How do you get a grip on the face of a β-sheet? Its backbone hydrogen bonds are mostly spoken for, and its side chains can set greasy, polar and charged groups side by side. That was the problem posed by this site, made largely of strands, on a YaeQ family protein from Sphaerotilaceae.

The target sequence was: MAIRSTVHKADLSIADMDRHHYADHSLTLARHPSETEERLMVRLVAFSMHAEERLTPAGGISTEDEPDFWHLDDTGSIRLWLQVGLPDERLLRKASGRSDEVILYTYGGRKAEAWRQDNAAALAKLSKLTIWYLPDDECEALLPLVERTMRLGATIQDGHLLLAGDKASVEITPQLWQRGQAG

The starting design, a 67-residue minibinder, was: QNEEADEARRKLRRPFQKELRKLWKLFRKASRSGNPDEQRKVMEQMRQLNKEMAREFSEWEKERRRQ

The predicted pose of the binder on its target:
Amino acid sequence: MAIRSTVHKADLSIADMDRHHYADHSLTLARHPSETEERLMVRLVAFSMHAEERLTPAGGISTEDEPDFWHLDDTGSIRLWLQVGLPDERLLRKASGRSDEVILYTYGGRKAEAWRQDNAAALAKLSKLTIWYLPDDECEALLPLVERTMRLGATIQDGHLLLAGDKASVEITPQLWQRGQAG
Amino acid sequence: QNEEADEARRKLRRPFQKELRKLWKLFRKASRSGNPDEQRKVMEQMRQLNKEMAREFSEWEKERRRQ
Repeated sequence: MAIRSTVHKADLSIADMDRHHYADHSLTLARHPSETEERLMVRLVAFSMHAEERLTPAGGISTEDEPDFWHLDDTGSIRLWLQVGLPDERLLRKASGRSDEVILYTYGGRKAEAWRQDNAAALAKLSKLTIWYLPDDECEALLPLVERTMRLGATIQDGHLLLAGDKASVEITPQLWQRGQAG
Repeated sequence: QNEEADEARRKLRRPFQKELRKLWKLFRKASRSGNPDEQRKVMEQMRQLNKEMAREFSEWEKERRRQ
């Protein structure tokens, strides 16, 4: 059964000076009716920070066993599981068993802090898991960029992302909450 | 062999990185000054430089693979 989603298109011109990734990416992102515009933009931040040729959208919030983005190799093995939100720790455990690397971008202020505290022991056991946190004011500043068709520049240096559209921009500095050992 | 390719990549990206850092400083200055027209100009310059870097790196990789 097809889920009725709003379709957003994003043309990203990325210059990542930390990873040395300089490329244009064209994304078509379905936004489920239960997904906020804020979550959609956090998906774009996460993609920008880890972009590469084979990183592609997956089912995300619409599909229980899929990330927001993944990098699959030629055999179908998952090299990178890129997740957004405050997922159940069981999902992260399953992702870790299926993937070479798991990266989570989380947000939500006190709700995210509570989630982290409630799951601290389980999260710490996941050696492949890296967790980045986005502060509330930076997430709120993403909202003016939202359009059905977005032209965005993403410039990254020293862990800072400048995400700029035609009418607005935001500087995002993800905070490291947990470092994965896989990469 | 890999070391030589990595050095060539560093030489290719260095002037672009220098210009991007300069533009980012100008963007932050325009932001602090509350100058939205200057902010927009710098943002567009950065986006165009991002596109130029993407093109130059793509062409360099294609040429290297041919040889």

Every structure and effect here was predicted, and none came from measurement.

The binder laid two helices across the site. Helix 1 ran from the target's His20 and Tyr22 toward Leu162 and Glu171, and helix 2 came back from around Asp166 toward Ala23. Each mutant carried one swap and was compared with the running best, initially the starting design.

## Mutant 1: M46L

With M46L, in helix 2, the modelled interface deteriorated. The binder's Met46 had rested against the target's Thr155 and Leu162, which leucine only grazed. Both side chains are hydrophobic, so the likely difference was reach: leucine is shorter and branched.

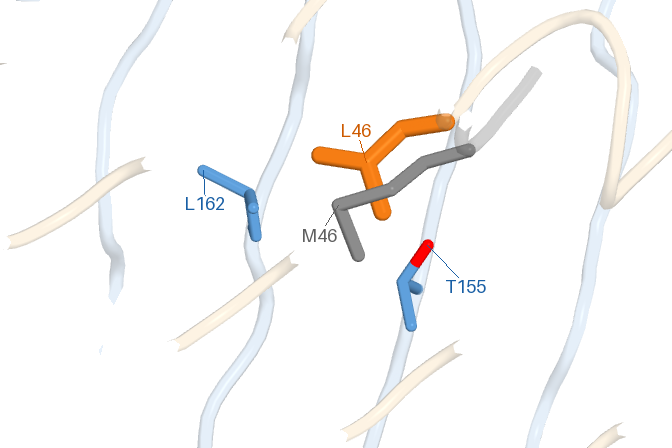
M46L beside target Thr155 and Leu162, with the old side chain in gray, the new one in orange and target residues in blue. Here and below, any dashes link polar atoms that lie close in one sampled model; the discussion ignores those that don't recur across predictions.

## Mutant 2: A54D

Farther along helix 2 came A54D, and the modelled interface deteriorated sharply. Alanine had sat against the target's Ala23. With aspartate, the binder could not be placed reliably, so there were no new contacts to inspect. Burying a charge against a methyl group was plausibly too costly.

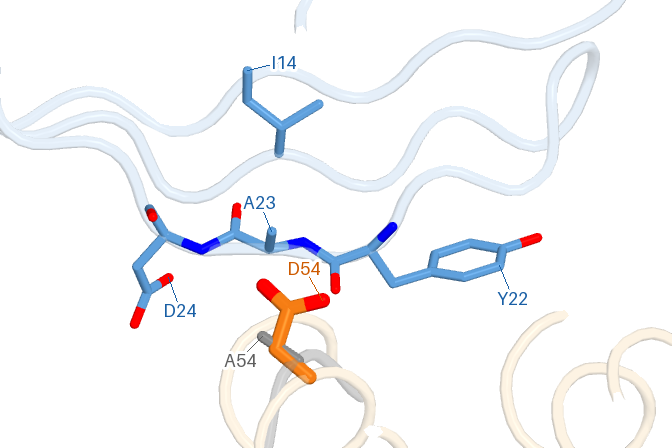
A54D, laid onto the earlier design's pose, with target Ile14, Tyr22, Ala23 and Asp24.

## Mutant 3: R28N

The helix 1 swap R28N made the modelled interface deteriorate. Arginine had formed a salt bridge with the target's Glu171, whereas the short, neutral asparagine hardly reached it. Losing that charge pair was the simplest explanation.

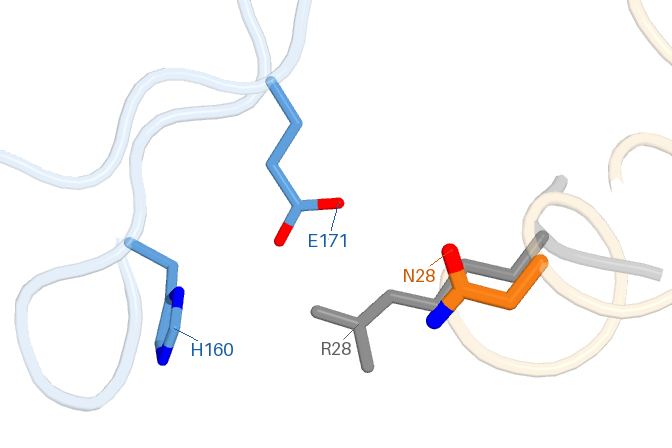
R28N near target His160 and Glu171.

## Mutant 4: F57L

After F57L, in helix 2, the modelled interface deteriorated badly. Phenylalanine had leaned on the target's Tyr22, and the leucine mutant had no dependable binding pose. This suggested that the tyrosine needed a broad aromatic partner, beyond mere hydrophobicity.

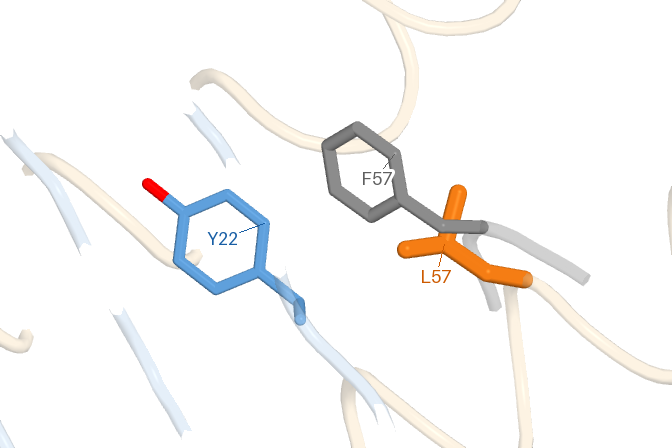
F57L next to target Tyr22.

## Mutant 5: A54F

A54F put a ring on helix 2, and the modelled interface deteriorated greatly. Alanine's contact with the target's Ala23 gave way to an uncertain placement of the whole binder. A space that suited a methyl group probably could not take a rigid benzyl group.

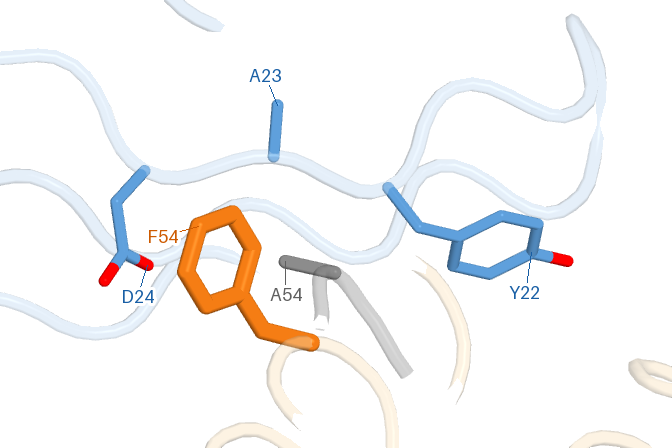
A54F with target Tyr22, Ala23 and Asp24.

## Mutant 6: Q17L

Under Q17L, in helix 1, the modelled interface deteriorated. Glutamine had touched the target's Met17 and hydrogen-bonded to Tyr22. Leucine touched both but could not make that bond, and the binder's Arg21, Trp24 and Phe27 also lost contacts. The amide may have helped to align the helix.

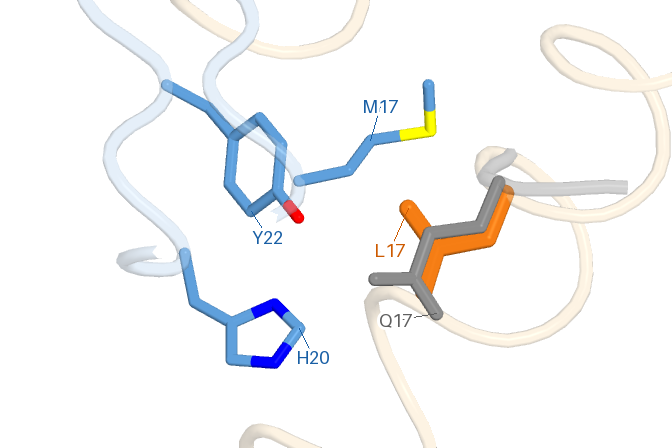
Q17L among target Met17, His20 and Tyr22.

## Mutant 7: N50I

N50I, in helix 2, brought a large deterioration in the modelled interface. Asparagine had hydrogen-bonded to the target's Thr155 and to the backbone of Ser13 and Ala154, while nestling against Ser13 and Ala15. Isoleucine's side chain could supply none of those bonds, which was probably why no convincing pose emerged.

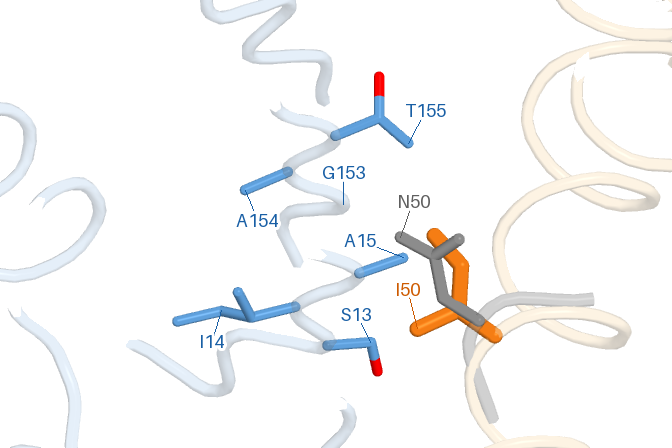
N50I with target residues including Ser13, Ala15, Ala154 and Thr155.

## Mutant 8: R21I

When helix 1 received R21I, the modelled interface deteriorated severely. Arginine had lain along the target's Met17 and Gln157, and without it the binder's position was unresolved. Even without a salt bridge, its flexible stalk and polar tip may have suited those mixed neighbours better than a stubby hydrocarbon.

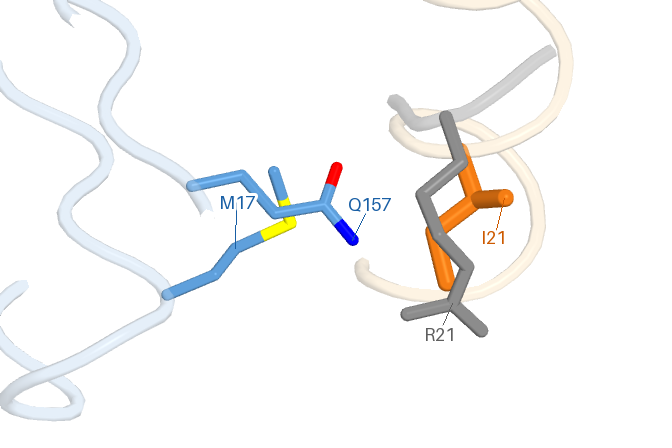
R21I beside target Met17 and Gln157.

## Mutant 9: R47K

With R47K, in helix 2, the modelled interface improved greatly. Arginine had touched the target's Gly153, formed a salt bridge with Asp166 and hydrogen-bonded to the backbone of Arg151, but it had also sat close to Arg151's positive charge.

Lysine kept the bridge and that bond, settled against the target's Ala164 and Gly165, and added a hydrogen bond to the Gly165 backbone. The better fit and relief from repulsion seemed to outweigh a new like-charge approach between the binder's Glu44 and the target's Asp166. This mutant became the running best.

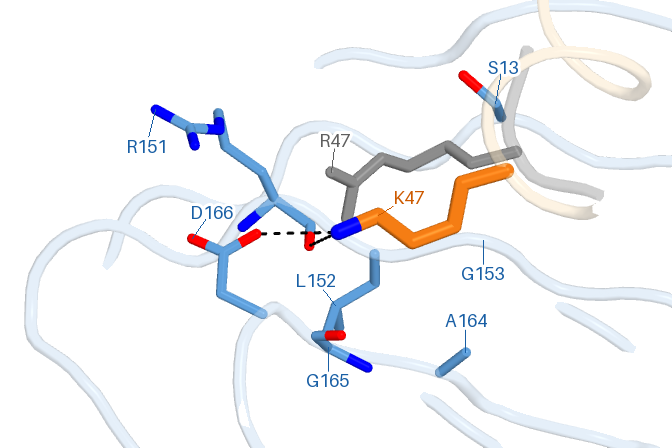
R47K amid target residues including Arg151, Gly153, Ala164, Gly165 and Asp166.

## Mutant 10: A54I

Adding A54I to the Lys47 design caused the modelled interface to deteriorate. Isoleucine reached beyond the target's Ala23 to Ser13, Ile14 and Tyr22. Meanwhile helix 1 traded contacts, gaining some with the target's Gln157 but losing others, including the binder's Gln17 hydrogen bond to Tyr22. Extra bulk on one helix apparently disturbed the seating of the other.

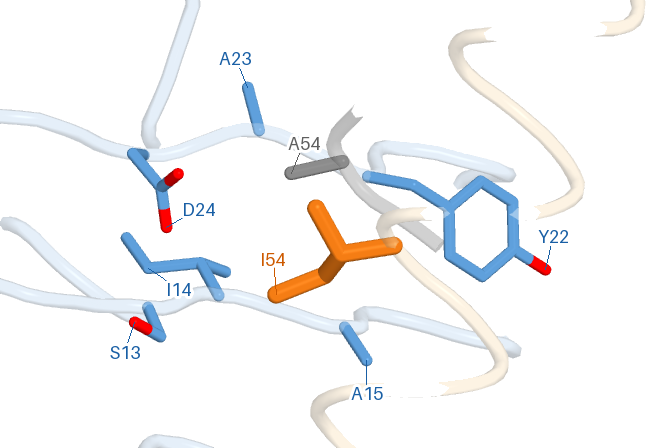
A54I with target residues including Ser13, Ile14, Tyr22 and Ala23.

## Mutant 11: R28N

R28N returned, now alongside Lys47, and the modelled interface deteriorated steeply. The salt bridge to the target's Glu171 was again removed, and this time no trustworthy pose remained. The contacts did not explain the larger penalty.

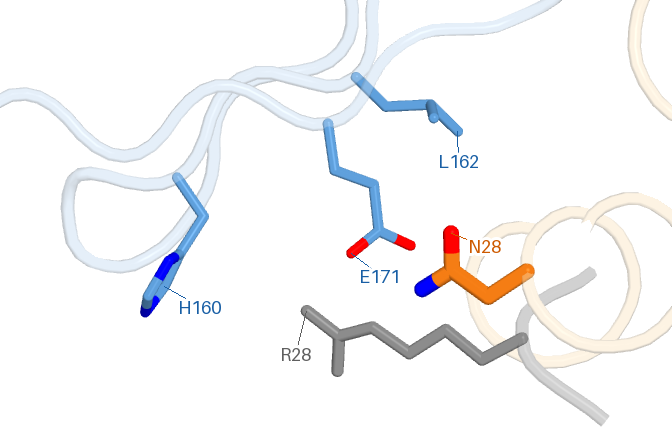
R28N near target His160, Leu162 and Glu171.

## Mutant 12: F27I

F27I, in helix 1, led the modelled interface to deteriorate sharply. The ring had spanned the target's Leu162 and Ser169, while isoleucine reached only Leu162. The binder shifted, gaining contacts near the target's Met17 and His20, but its Arg13 and Gln17 lost their interactions with Tyr22. The ring may have steadied the whole helix.

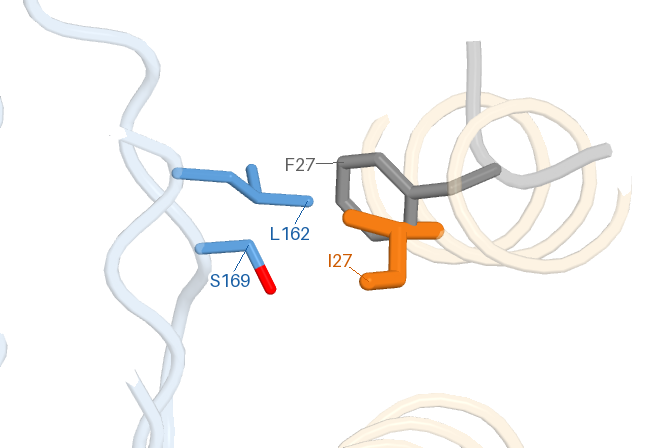
F27I beside target Leu162 and Ser169.

## Mutant 13: N50Y

Next came N50Y, under which the modelled interface deteriorated drastically. Asparagine's bonds to the target's Ser13, Ala154 and Thr155 gave way to an ill-defined complex. Tyrosine can form hydrogen bonds too, but its hydroxyl sits beyond a bulky ring, presumably too far out to substitute.

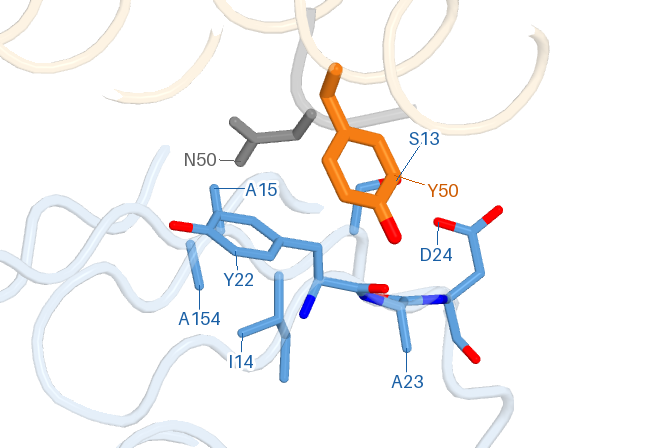
N50Y with target residues including Ser13, Ala15, Tyr22 and Ala154.

## Mutant 14: N50A

N50A trimmed the same side chain, and the modelled interface deteriorated. Without the amide's hydrogen bonds, the binder adopted a different pose, with its Ala50 against the target's Tyr22. Asparagine thus appeared to help set where the binder sat.

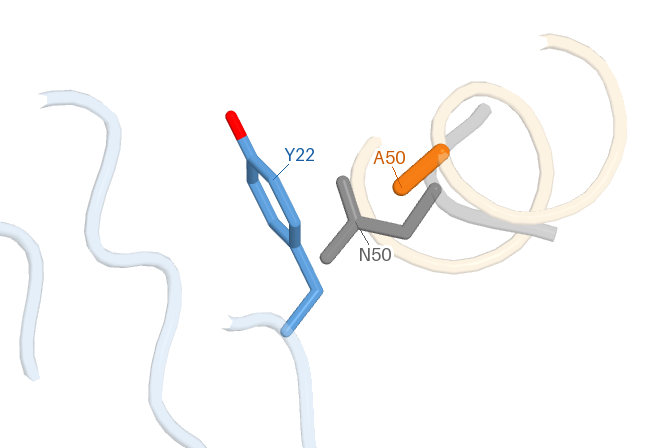
N50A and target Tyr22, with the old binder laid onto the new pose.

## Mutant 15: K47N

After K47N, in helix 2, the modelled interface improved. Lysine's salt bridge to the target's Asp166 and its backbone bonds to Arg151 and Gly165 were replaced by a hydrogen bond to the Ala164 backbone. The binder's Phe27 lost touch with the target's Ser169, but its Glu44 no longer sat close to Asp166.

A neutral amide perhaps satisfied the backbone with less electrostatic conflict in a region bearing both charges. Asn47 was carried forward in the new running best.

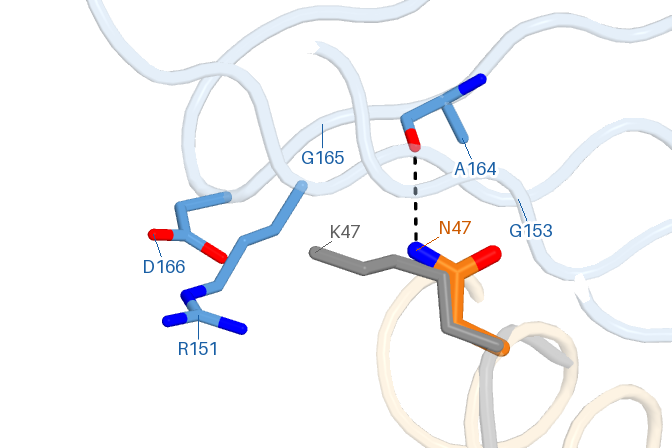
K47N among target Arg151, Gly153, Ala164, Gly165 and Asp166.

## Mutant 16: N50Q

On the Asn47 design, N50Q made the modelled interface deteriorate severely. The binder's Asn50 had still been bonded to the target's Ser13, Ala154 and Thr155, whereas glutamine yielded no reliable arrangement. The amide was the same, so the extra methylene probably pushed it out of register.

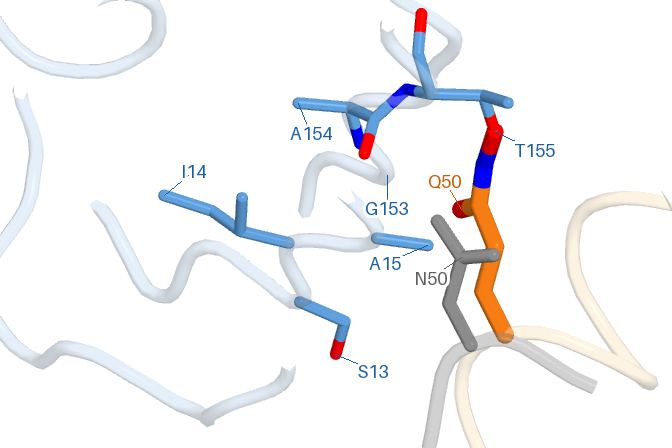
N50Q with target residues including Ser13, Ala154 and Thr155.

## Mutant 17: W24Y

W24Y exchanged aromatics in helix 1, and the modelled interface deteriorated greatly. Tryptophan had covered the target's Thr155, Ile156, Gln157, His160, Leu161, Leu162 and Glu171. With tyrosine the binder's placement became doubtful, likely because the smaller ring could not span that patch.

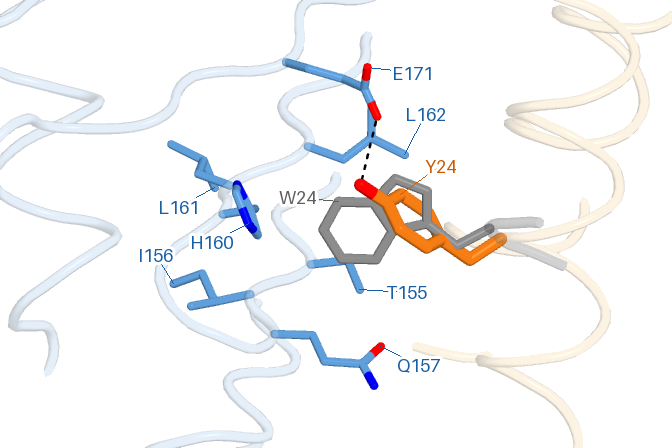
W24Y with target residues including Thr155, Gln157, His160, Leu162 and Glu171.

## The overall best and what the target favored

The overall best was mutant 15, which differed from the start only by R47N, reached by way of lysine. Its modelled interface had improved greatly over the starting one and was predicted with confidence.

Its sequence was: QNEEADEARRKLRRPFQKELRKLWKLFRKASRSGNPDEQRKVMEQMNQLNKEMAREFSEWEKERRRQ

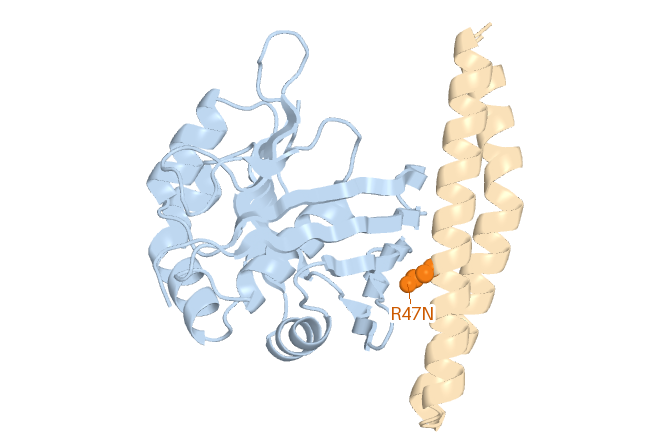
The whole final complex, with the target in pale blue, the binder in pale orange and the R47N side chain as orange spheres.

On binder helix 1, the predictions favored broad aromatics: Trp24 across the target strands bearing Thr155 and Leu162, and Phe27 against Leu162. Around them they favored long polar side chains, with Gln17 bonding to the target's Tyr22, Arg21 lying along Met17 and Gln157, and Arg28 pairing with Glu171.

On binder helix 2, they favored the reach of Met46, a small Ala54 and an aromatic Phe57 against the target's Tyr22. Asn50 tolerated none of the replacements tried, while position 47 did best with a short, neutral hydrogen-bonding group directed at the target backbone.

The things to avoid, by these predictions, were shrinking the aromatics, shortening the arginines at 21 and 28, adding bulk or charge at 54, altering the amide at 50, and bringing a positive charge close to that of the target's Arg151.